The starting design is a helical minibinder of 68 residues, set against a bacterial ester cyclase.

Target sequence: MGLAPFTEADFVLSKEKRAEITAGLTERQAYMVNHWMDLHEVINRGDWDGMDQFFNTDSMTYDNPNRPDLGTYHVWKTSPQGLYTTFPPSIYRTLKAWGRGEDEICVLCHHHGKHTGGPYMGVQPTGNELNVLWFSWLRFRGDKIDHIYSISDVLTMLKDLEVIDVPQPVDPYK

Starting design: SLEEESEKYTERLKELLEEWAEKADNNELDDKALFIFVEAKGFYQAAKQIGDIEQRIKLLKNAIKALE

Predicted complex (target, then binder):
Amino acid sequence: MGLAPFTEADFVLSKEKRAEITAGLTERQAYMVNHWMDLHEVINRGDWDGMDQFFNTDSMTYDNPNRPDLGTYHVWKTSPQGLYTTFPPSIYRTLKAWGRGEDEICVLCHHHGKHTGGPYMGVQPTGNELNVLWFSWLRFRGDKIDHIYSISDVLTMLKDLEVIDVPQPVDPYK
Amino acid sequence: SLEEESEKYTERLKELLEEWAEKADNNELDDKALFIFVEAKGFYQAAKQIGDIEQRIKLLKNAIKALE
């Protein structure tokens, strides 16, 4: 269950990469996936005001089974901001995308950085790399994001940041 | 005992989260503080589900440290 090998070139969102990620999607689904990837470019350059254009900010909701009470756009928005300062260079990228009907997509994403920017939850900067995989299920209303449901690899994140020791895993399929 | 220690840290974190929730309700948390508060709520929820008591205690201690 590892991240495929990558280099810094993989963080560049080229026309070819966009075409690869959106291949086989309908025009509407490709719009939604490109909308998401454009949001990541805004986040990756620290343009926080520029994030707002991608969301129905007054109605947007966020769900995550690890954080069931996060709920609103304003509160959710603090997450990329906090991670950006803690793990520079904080880079979000989309690895794969799928469409669900005309208003929903799922995206597999990678968050990369280094723990050099400041303490994270009581742990002083370790210098360790952050490489977290996560999925989001997005629902659009009109041209903008209206709902995010996310699941992330929190175990890998906490282990790599030395917040917890990794218990010996029990793999039910091996 | 580790179980008594775990309960003490759980109660301490709960107290801090209630204190910070009141500050959030009163618009007294800036964006950085809101991020920390949200992450600490996540650690509290995760600690309830961790079976390994030593890792649970470690997670709780880190969240407490972030809020103090």
């Amino acid at each position: 269950m590892g991240l495929a090998p990558f280099t810094e070139a993989d963080f560049v969102l080229s026309k070819e990469k966009r075409a690869e990620i959106t291949a086989g999607l309908t025009e509407r689904q490709a719009y939604m996936v490109n909308h998401w990837m454009d949001l990541h470019e805004v986040i990756n350059r620290g343009d926080w005001d520029g994030m707002d254009q991608f969301f129905n900010t007054d109605s947007m909701t966020y769900d995550n089974p690890n954080r069931p009470d996060l709920g609103t756009y304003h509160v959710w928005k603090t997450s990329p901001q906090g991670l950006y300062t803690t793990f520079p260079p904080s880079i979000y990228r989309t690895l794969k995308a799928w469409g669900r009907g005309e208003d929903e997509i799922c995206v597999l994403c990678h968050h990369h950085g280094k723990h050099t920017g400041g303490p994270y939850m009581g742990v002083q900067p370790t210098g360790n790399e952050l490489n977290v995989l996560w999925f989001s299920w997005l629902r659009f209303r009109g041209d903008k994001i209206d709902h995010i449901y996310s699941i992330s690899d929190v175990l890998t994140m906490l282990k790599d940041l030395e917040v917890i020791d990794v218990p010996q895993p029990v793999d039910p399929y091996k | 005992s580790l179980e008594e220690e775990s309960e003490k840290y759980t109660e301490r974190l709960k107290e801090l989260l209630e204190e910070w929730a009141e500050k959030a309700d009163n618009n007294e948390l800036d964006d950085k503080a809101l991020f920390i508060f949200v992450e600490a709520k996540g650690f509290y929820q995760a600690a309830k589900q961790i079976g390994d008591i030593e890792q649970r205690i470690k997670l709780l201690k880190n969240a407490i440290k972030a809020l103090e």

The binder meets the target through its second and third helices. On helix 2, D31, L34 and F35 lie against target T78, with F35 also reaching target S79, G82 and L83. Binder E39 forms a salt bridge with target R67 and a hydrogen bond to target Y120, while F43 rests on target M121, L158 and V163. Helix 3 runs along the target loops around G122 and V163 to D165. All structures here are models, and every effect on binding is calculated, with no experiment behind it. Each variant is compared with the reference, the best design so far.

The first variant is L59V, at a helix 3 leucine that only grazes target L158, V163 and I164. It underperforms the starting design by a wide margin in silico. No reliable binding pose emerges, and the leucine's faint contacts do not explain so large a change.

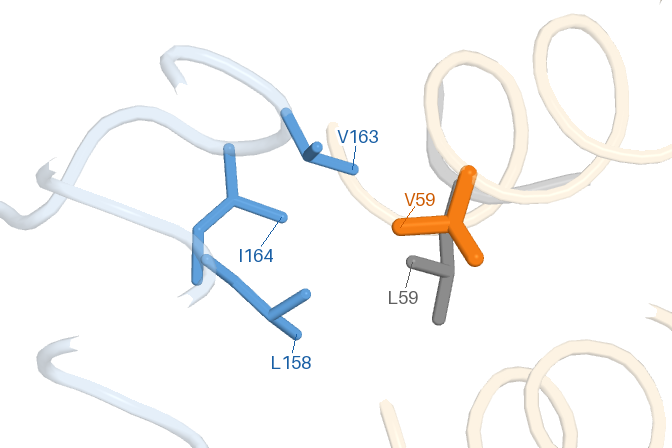
L59V beside target L158, V163 and I164, with the old side chain in gray, the new one in orange and target residues in blue. Dashes in these pictures mark polar contacts in a single prediction; the description keeps to bonds found in a majority of the models.

Next, F35Y and I36T are made together on helix 2. F35 covers the target helix from T78 to L83, and I36 just brushes target M121. The pair is expected to hurt binding badly. The model cannot place this variant with confidence. Both substitutions add a hydroxyl to a nonpolar position, which may be costly to bury, but their effects cannot be separated here.

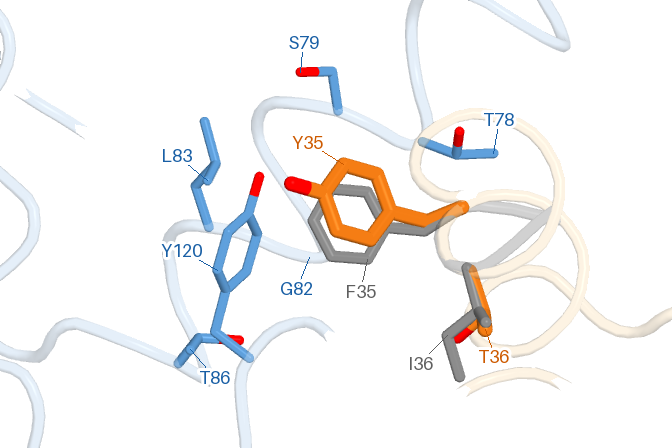
F35Y and I36T, laid onto the reference pose, with target T78, S79, G82, L83, T86 and Y120.

F35L alone replaces the ring that lies over target T78, S79, G82 and L83. Predicted binding falls sharply, and no dependable pose remains. Glycine has no side chain, so target G82 leaves a flat stretch of helix that a ring can probably cover better than a branched leucine.

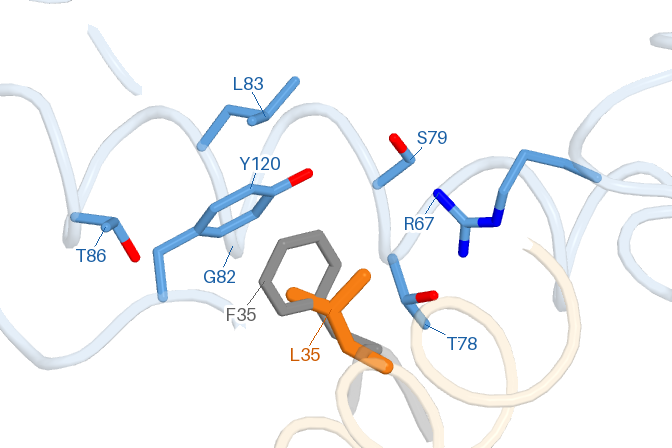
F35L among target R67, T78, S79, G82, L83, T86 and Y120.

The same F35L is then combined with V38L, whose valine sits against target L70. This variant also does far worse in silico. Its placement is uncertain, and since F35L alone is as disruptive in kind, little can be learned about leucine at position 38.

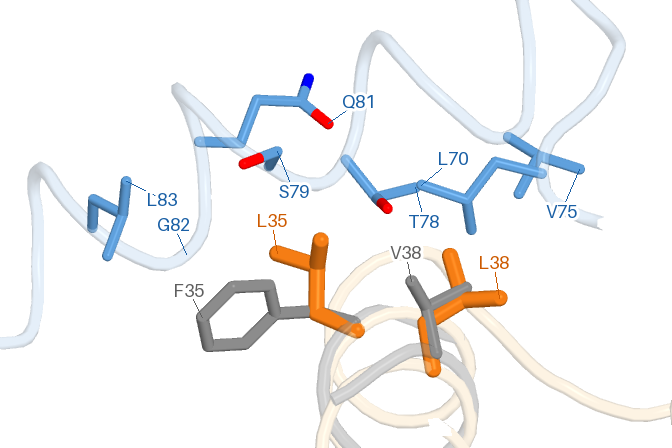
F35L and V38L, superimposed on the reference pose, near target L70, T78, G82 and L83.

On helix 3, Q55R is paired with A63Y. Q55 leans on target D165 and hydrogen-bonds to its backbone, while A63 has only marginal contact with target M121. Together they are expected to hurt greatly. With no trustworthy pose, the cause stays open: arginine may lose the backbone bond, or tyrosine may be too bulky for an alanine's place.

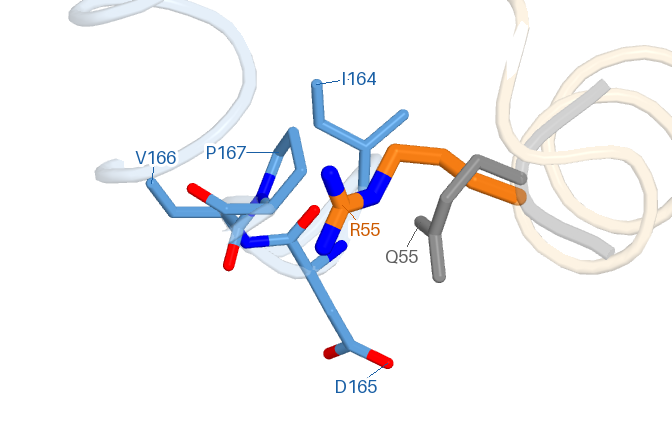
Q55R, laid onto the reference pose, beside target I164, D165, V166 and P167.

N62F changes a helix 3 asparagine that touches target V163 and hydrogen-bonds to its backbone. The variant outperforms the starting design in silico and becomes the reference. F62 gives up the hydrogen bond but packs against target Y120, M121, V123 and V163. Elsewhere, binder F35 gains target Y120 and I36 gains target M121, while F43 loses target V163. Burying a ring among these largely nonpolar residues is apparently worth more than the polar contact it replaces.

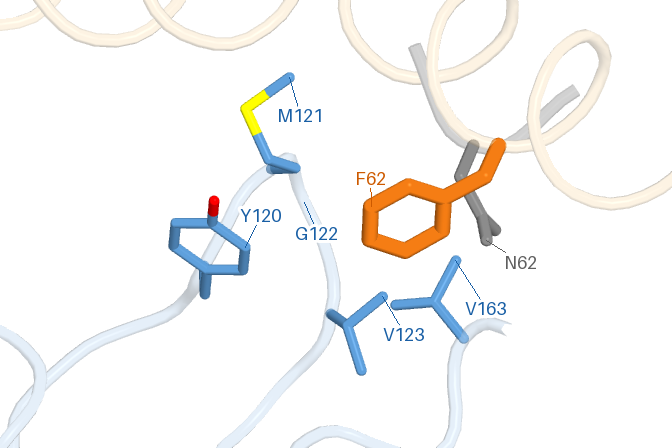
N62F with target Y120, M121, G122, V123 and V163.

With F62 in place, F35I alters the ring that now touches target Y120 as well as the T78 to L83 stretch. It underperforms the reference heavily in silico and yields no convincing pose. Isoleucine is hydrophobic, like leucine, so the shape and reach of phenylalanine seem to matter beyond its nonpolar character.

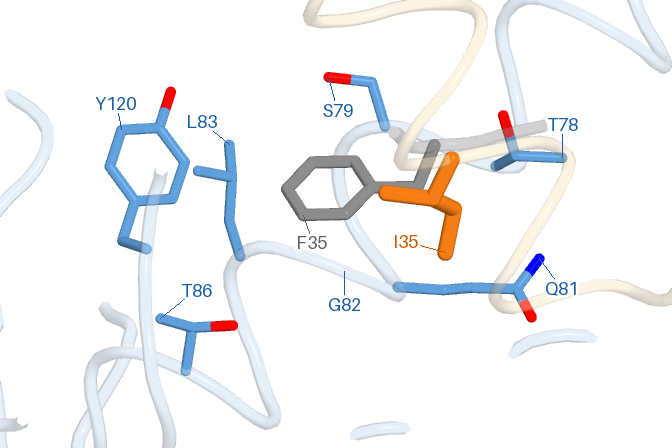
F35I against target T78, S79, Q81, G82, L83, T86 and Y120.

L59M substitutes a leucine that, in the current reference, packs against target L158. A large loss of binding is predicted. The variant has no well-defined pose. A longer, more flexible side chain may fit poorly here, though the contacts do not establish this.

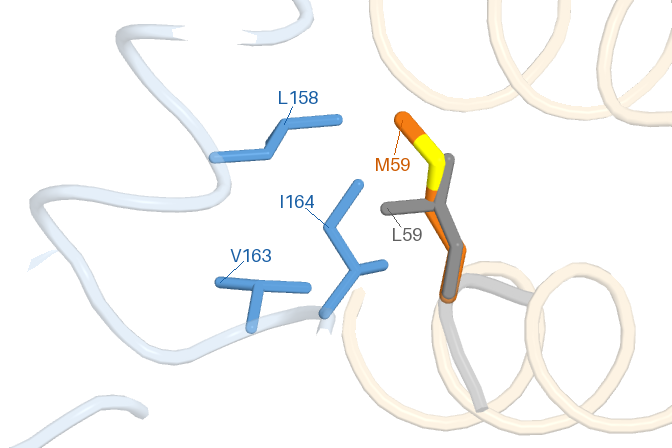
L59M near target L158, V163 and I164.

The next variant carries A46R and K58I. A46 on helix 2 sits at the fringe of target V154, and K58 on helix 3 forms a salt bridge with target D165. The combination is expected to hurt severely, and the model finds no pose it can support. Isoleucine cannot keep the salt bridge, and arginine brings bulk and charge to a nonpolar patch; either could be responsible.

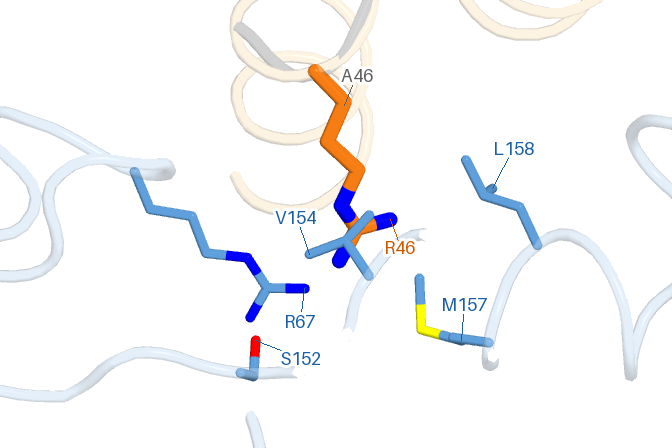
A46R, overlaid on the reference pose, with target R67, S152, V154, M157 and L158.

V38T and L59V come together, changing the residues that contact target L70 and L158, respectively. This variant outperforms the reference in silico, and both substitutions are carried forward. T38 and V59 keep the same partners. Binder F43 and A46 now pack against target V154, while Q55 loses its packing on target D165, suggesting a small resettling of the binder. L59V alone was strongly unfavorable in the starting design, so its effect appears to depend on context, perhaps F62 or T38. Neither substitution can be credited on its own.

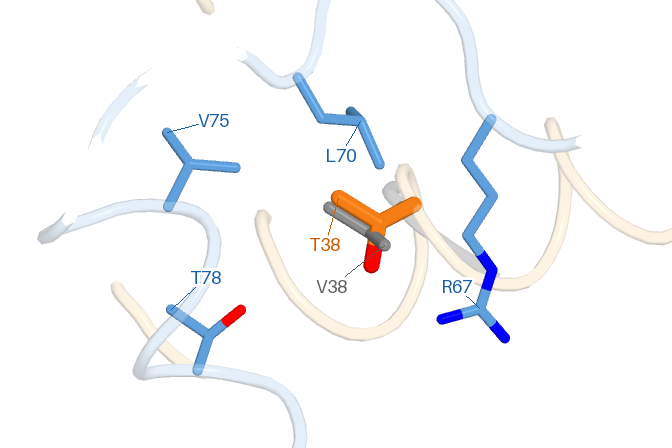
V38T among target R67, L70, V75 and T78.

E39D and F43M shorten one helix 2 residue and remove the ring of another. E39 pairs with target R67, hydrogen-bonds to target Y120 and packs on Y120 and M121. F43 spans target Y120, M121, V154, M157 and L158. In silico, the variant falls far below the reference. D39 keeps the glutamate's contacts, but M43 retains only target L158, and binder I36 and A46 lose target M121 and V154. The lost packing points toward F43M, although E39D is not tested separately.

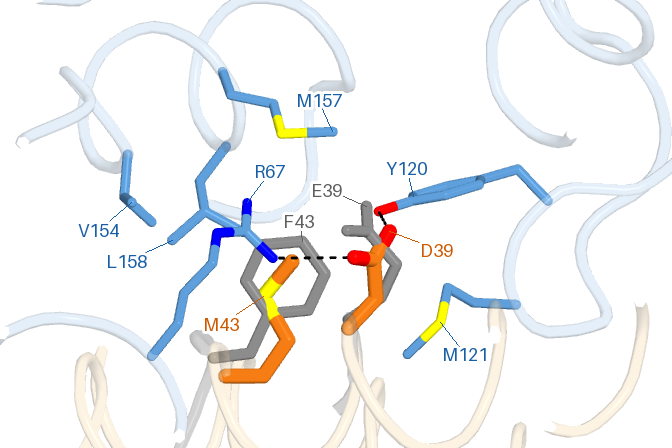
E39D and F43M with target R67, Y120, M121, V154, M157 and L158.

F43W puts a larger ring into that same cluster of target side chains. It is expected to hurt considerably. W43 keeps the phenylalanine's partners and adds a hydrogen bond to target Y120, and binder K65 gains target G122. However, I36 and A46 again lose target M121 and V154. The site seems sized for phenylalanine, with a different side chain unsettling the packing around it.

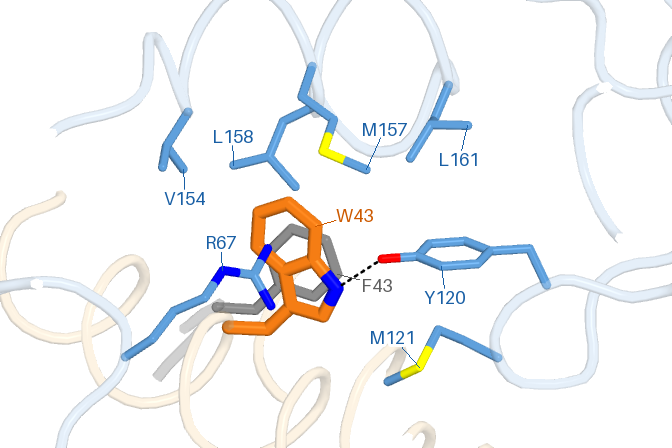
F43W surrounded by target R67, Y120, M121, V154, M157, L158 and L161.

Q45I changes a helix 2 glutamine resting on the target loop at N66 and P68. The variant underperforms the reference in silico. I45 touches the same residues, while binder I36 loses target M121. A flexible polar side chain may suit this loop better, but the contacts offer little explanation.

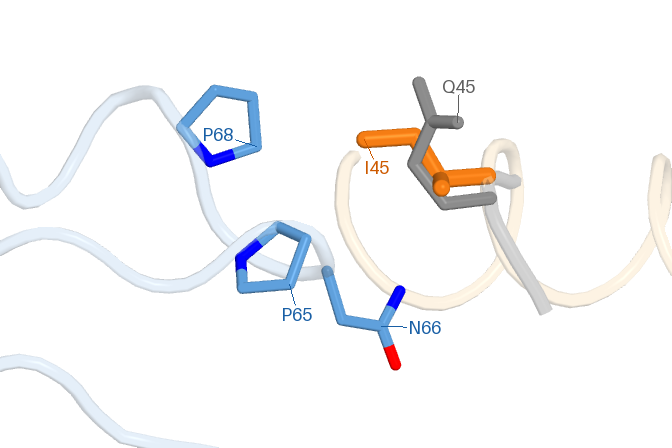
Q45I beside target P65, N66 and P68.

F35Y, now by itself, adds a hydroxyl to the ring lying on target T78, S79, G82, L83 and Y120. The predicted cost is large. Y35 loses target L83, and the packing of binder D31 on target T78, T38 on L70 and E39 on Y120 also disappears. The hydroxyl probably finds no room and displaces helix 2. Along with the leucine and isoleucine variants, this suggests a close fit to phenylalanine.

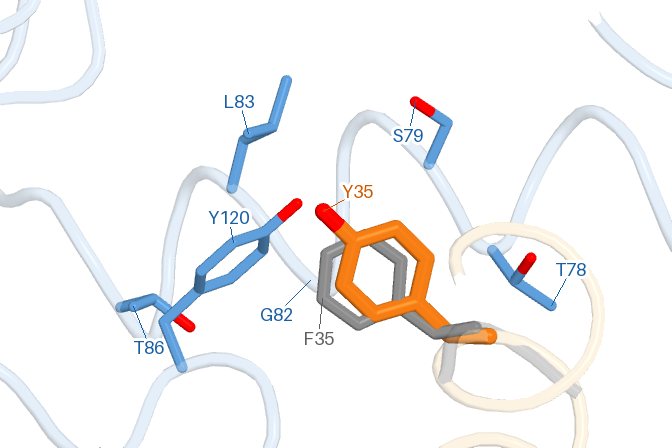
F35Y with target T78, S79, G82, L83, T86 and Y120.

A66G removes the helix 3 methyl group that presses on target M121. It is expected to help, and the variant becomes the reference. G66 only skims target M121 and G122, but binder F62 gains target L158 and K65 gains target G122 and V123, while E39 loses target M121. Glycine usually destabilizes a helix, yet near the binder's end it may let helix 3 settle closer to the target loop.

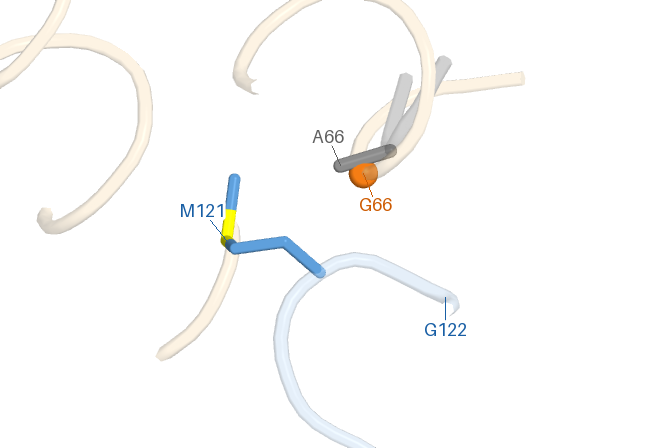
A66G next to target M121 and G122.

The best design overall carries V38T, L59V, N62F and A66G. It far outperforms the starting design in silico, and its interface is predicted with confidence.

Final design: SLEEESEKYTERLKELLEEWAEKADNNELDDKALFIFTEAKGFYQAAKQIGDIEQRIKVLKFAIKGLE

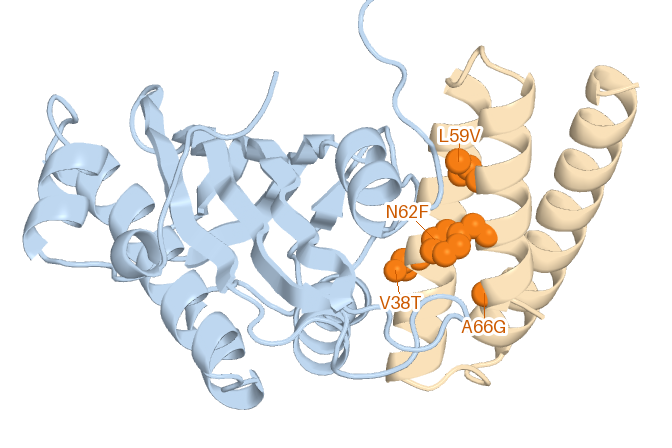
The final complex, with the target in pale blue, the binder in pale orange and the side chains that differ from the start as orange spheres.

For this target, the predictions favor an interface built on phenylalanines. Binder F35 covers the target helix around G82, F43 fills the cluster from target Y120 and M121 to V154, M157 and L158, and F62 lies between the target M121 loop and V163. Small residues complete the fit: glycine at binder position 66, and threonine at 38 with valine at 59, supported only as a pair alongside F62. The favored design also keeps an acid at 39 for target R67, lysine at 58 for target D165, and glutamines at 45 and 55, though only position 45 is tested alone. The models argue against aliphatic residues or tyrosine at 35, tryptophan at 43, isoleucine at 45 and methionine at 59, and less firmly against methionine at 43 and bulky residues at 46 and 63. An added hydrogen bond does not appear to make up for disturbed packing.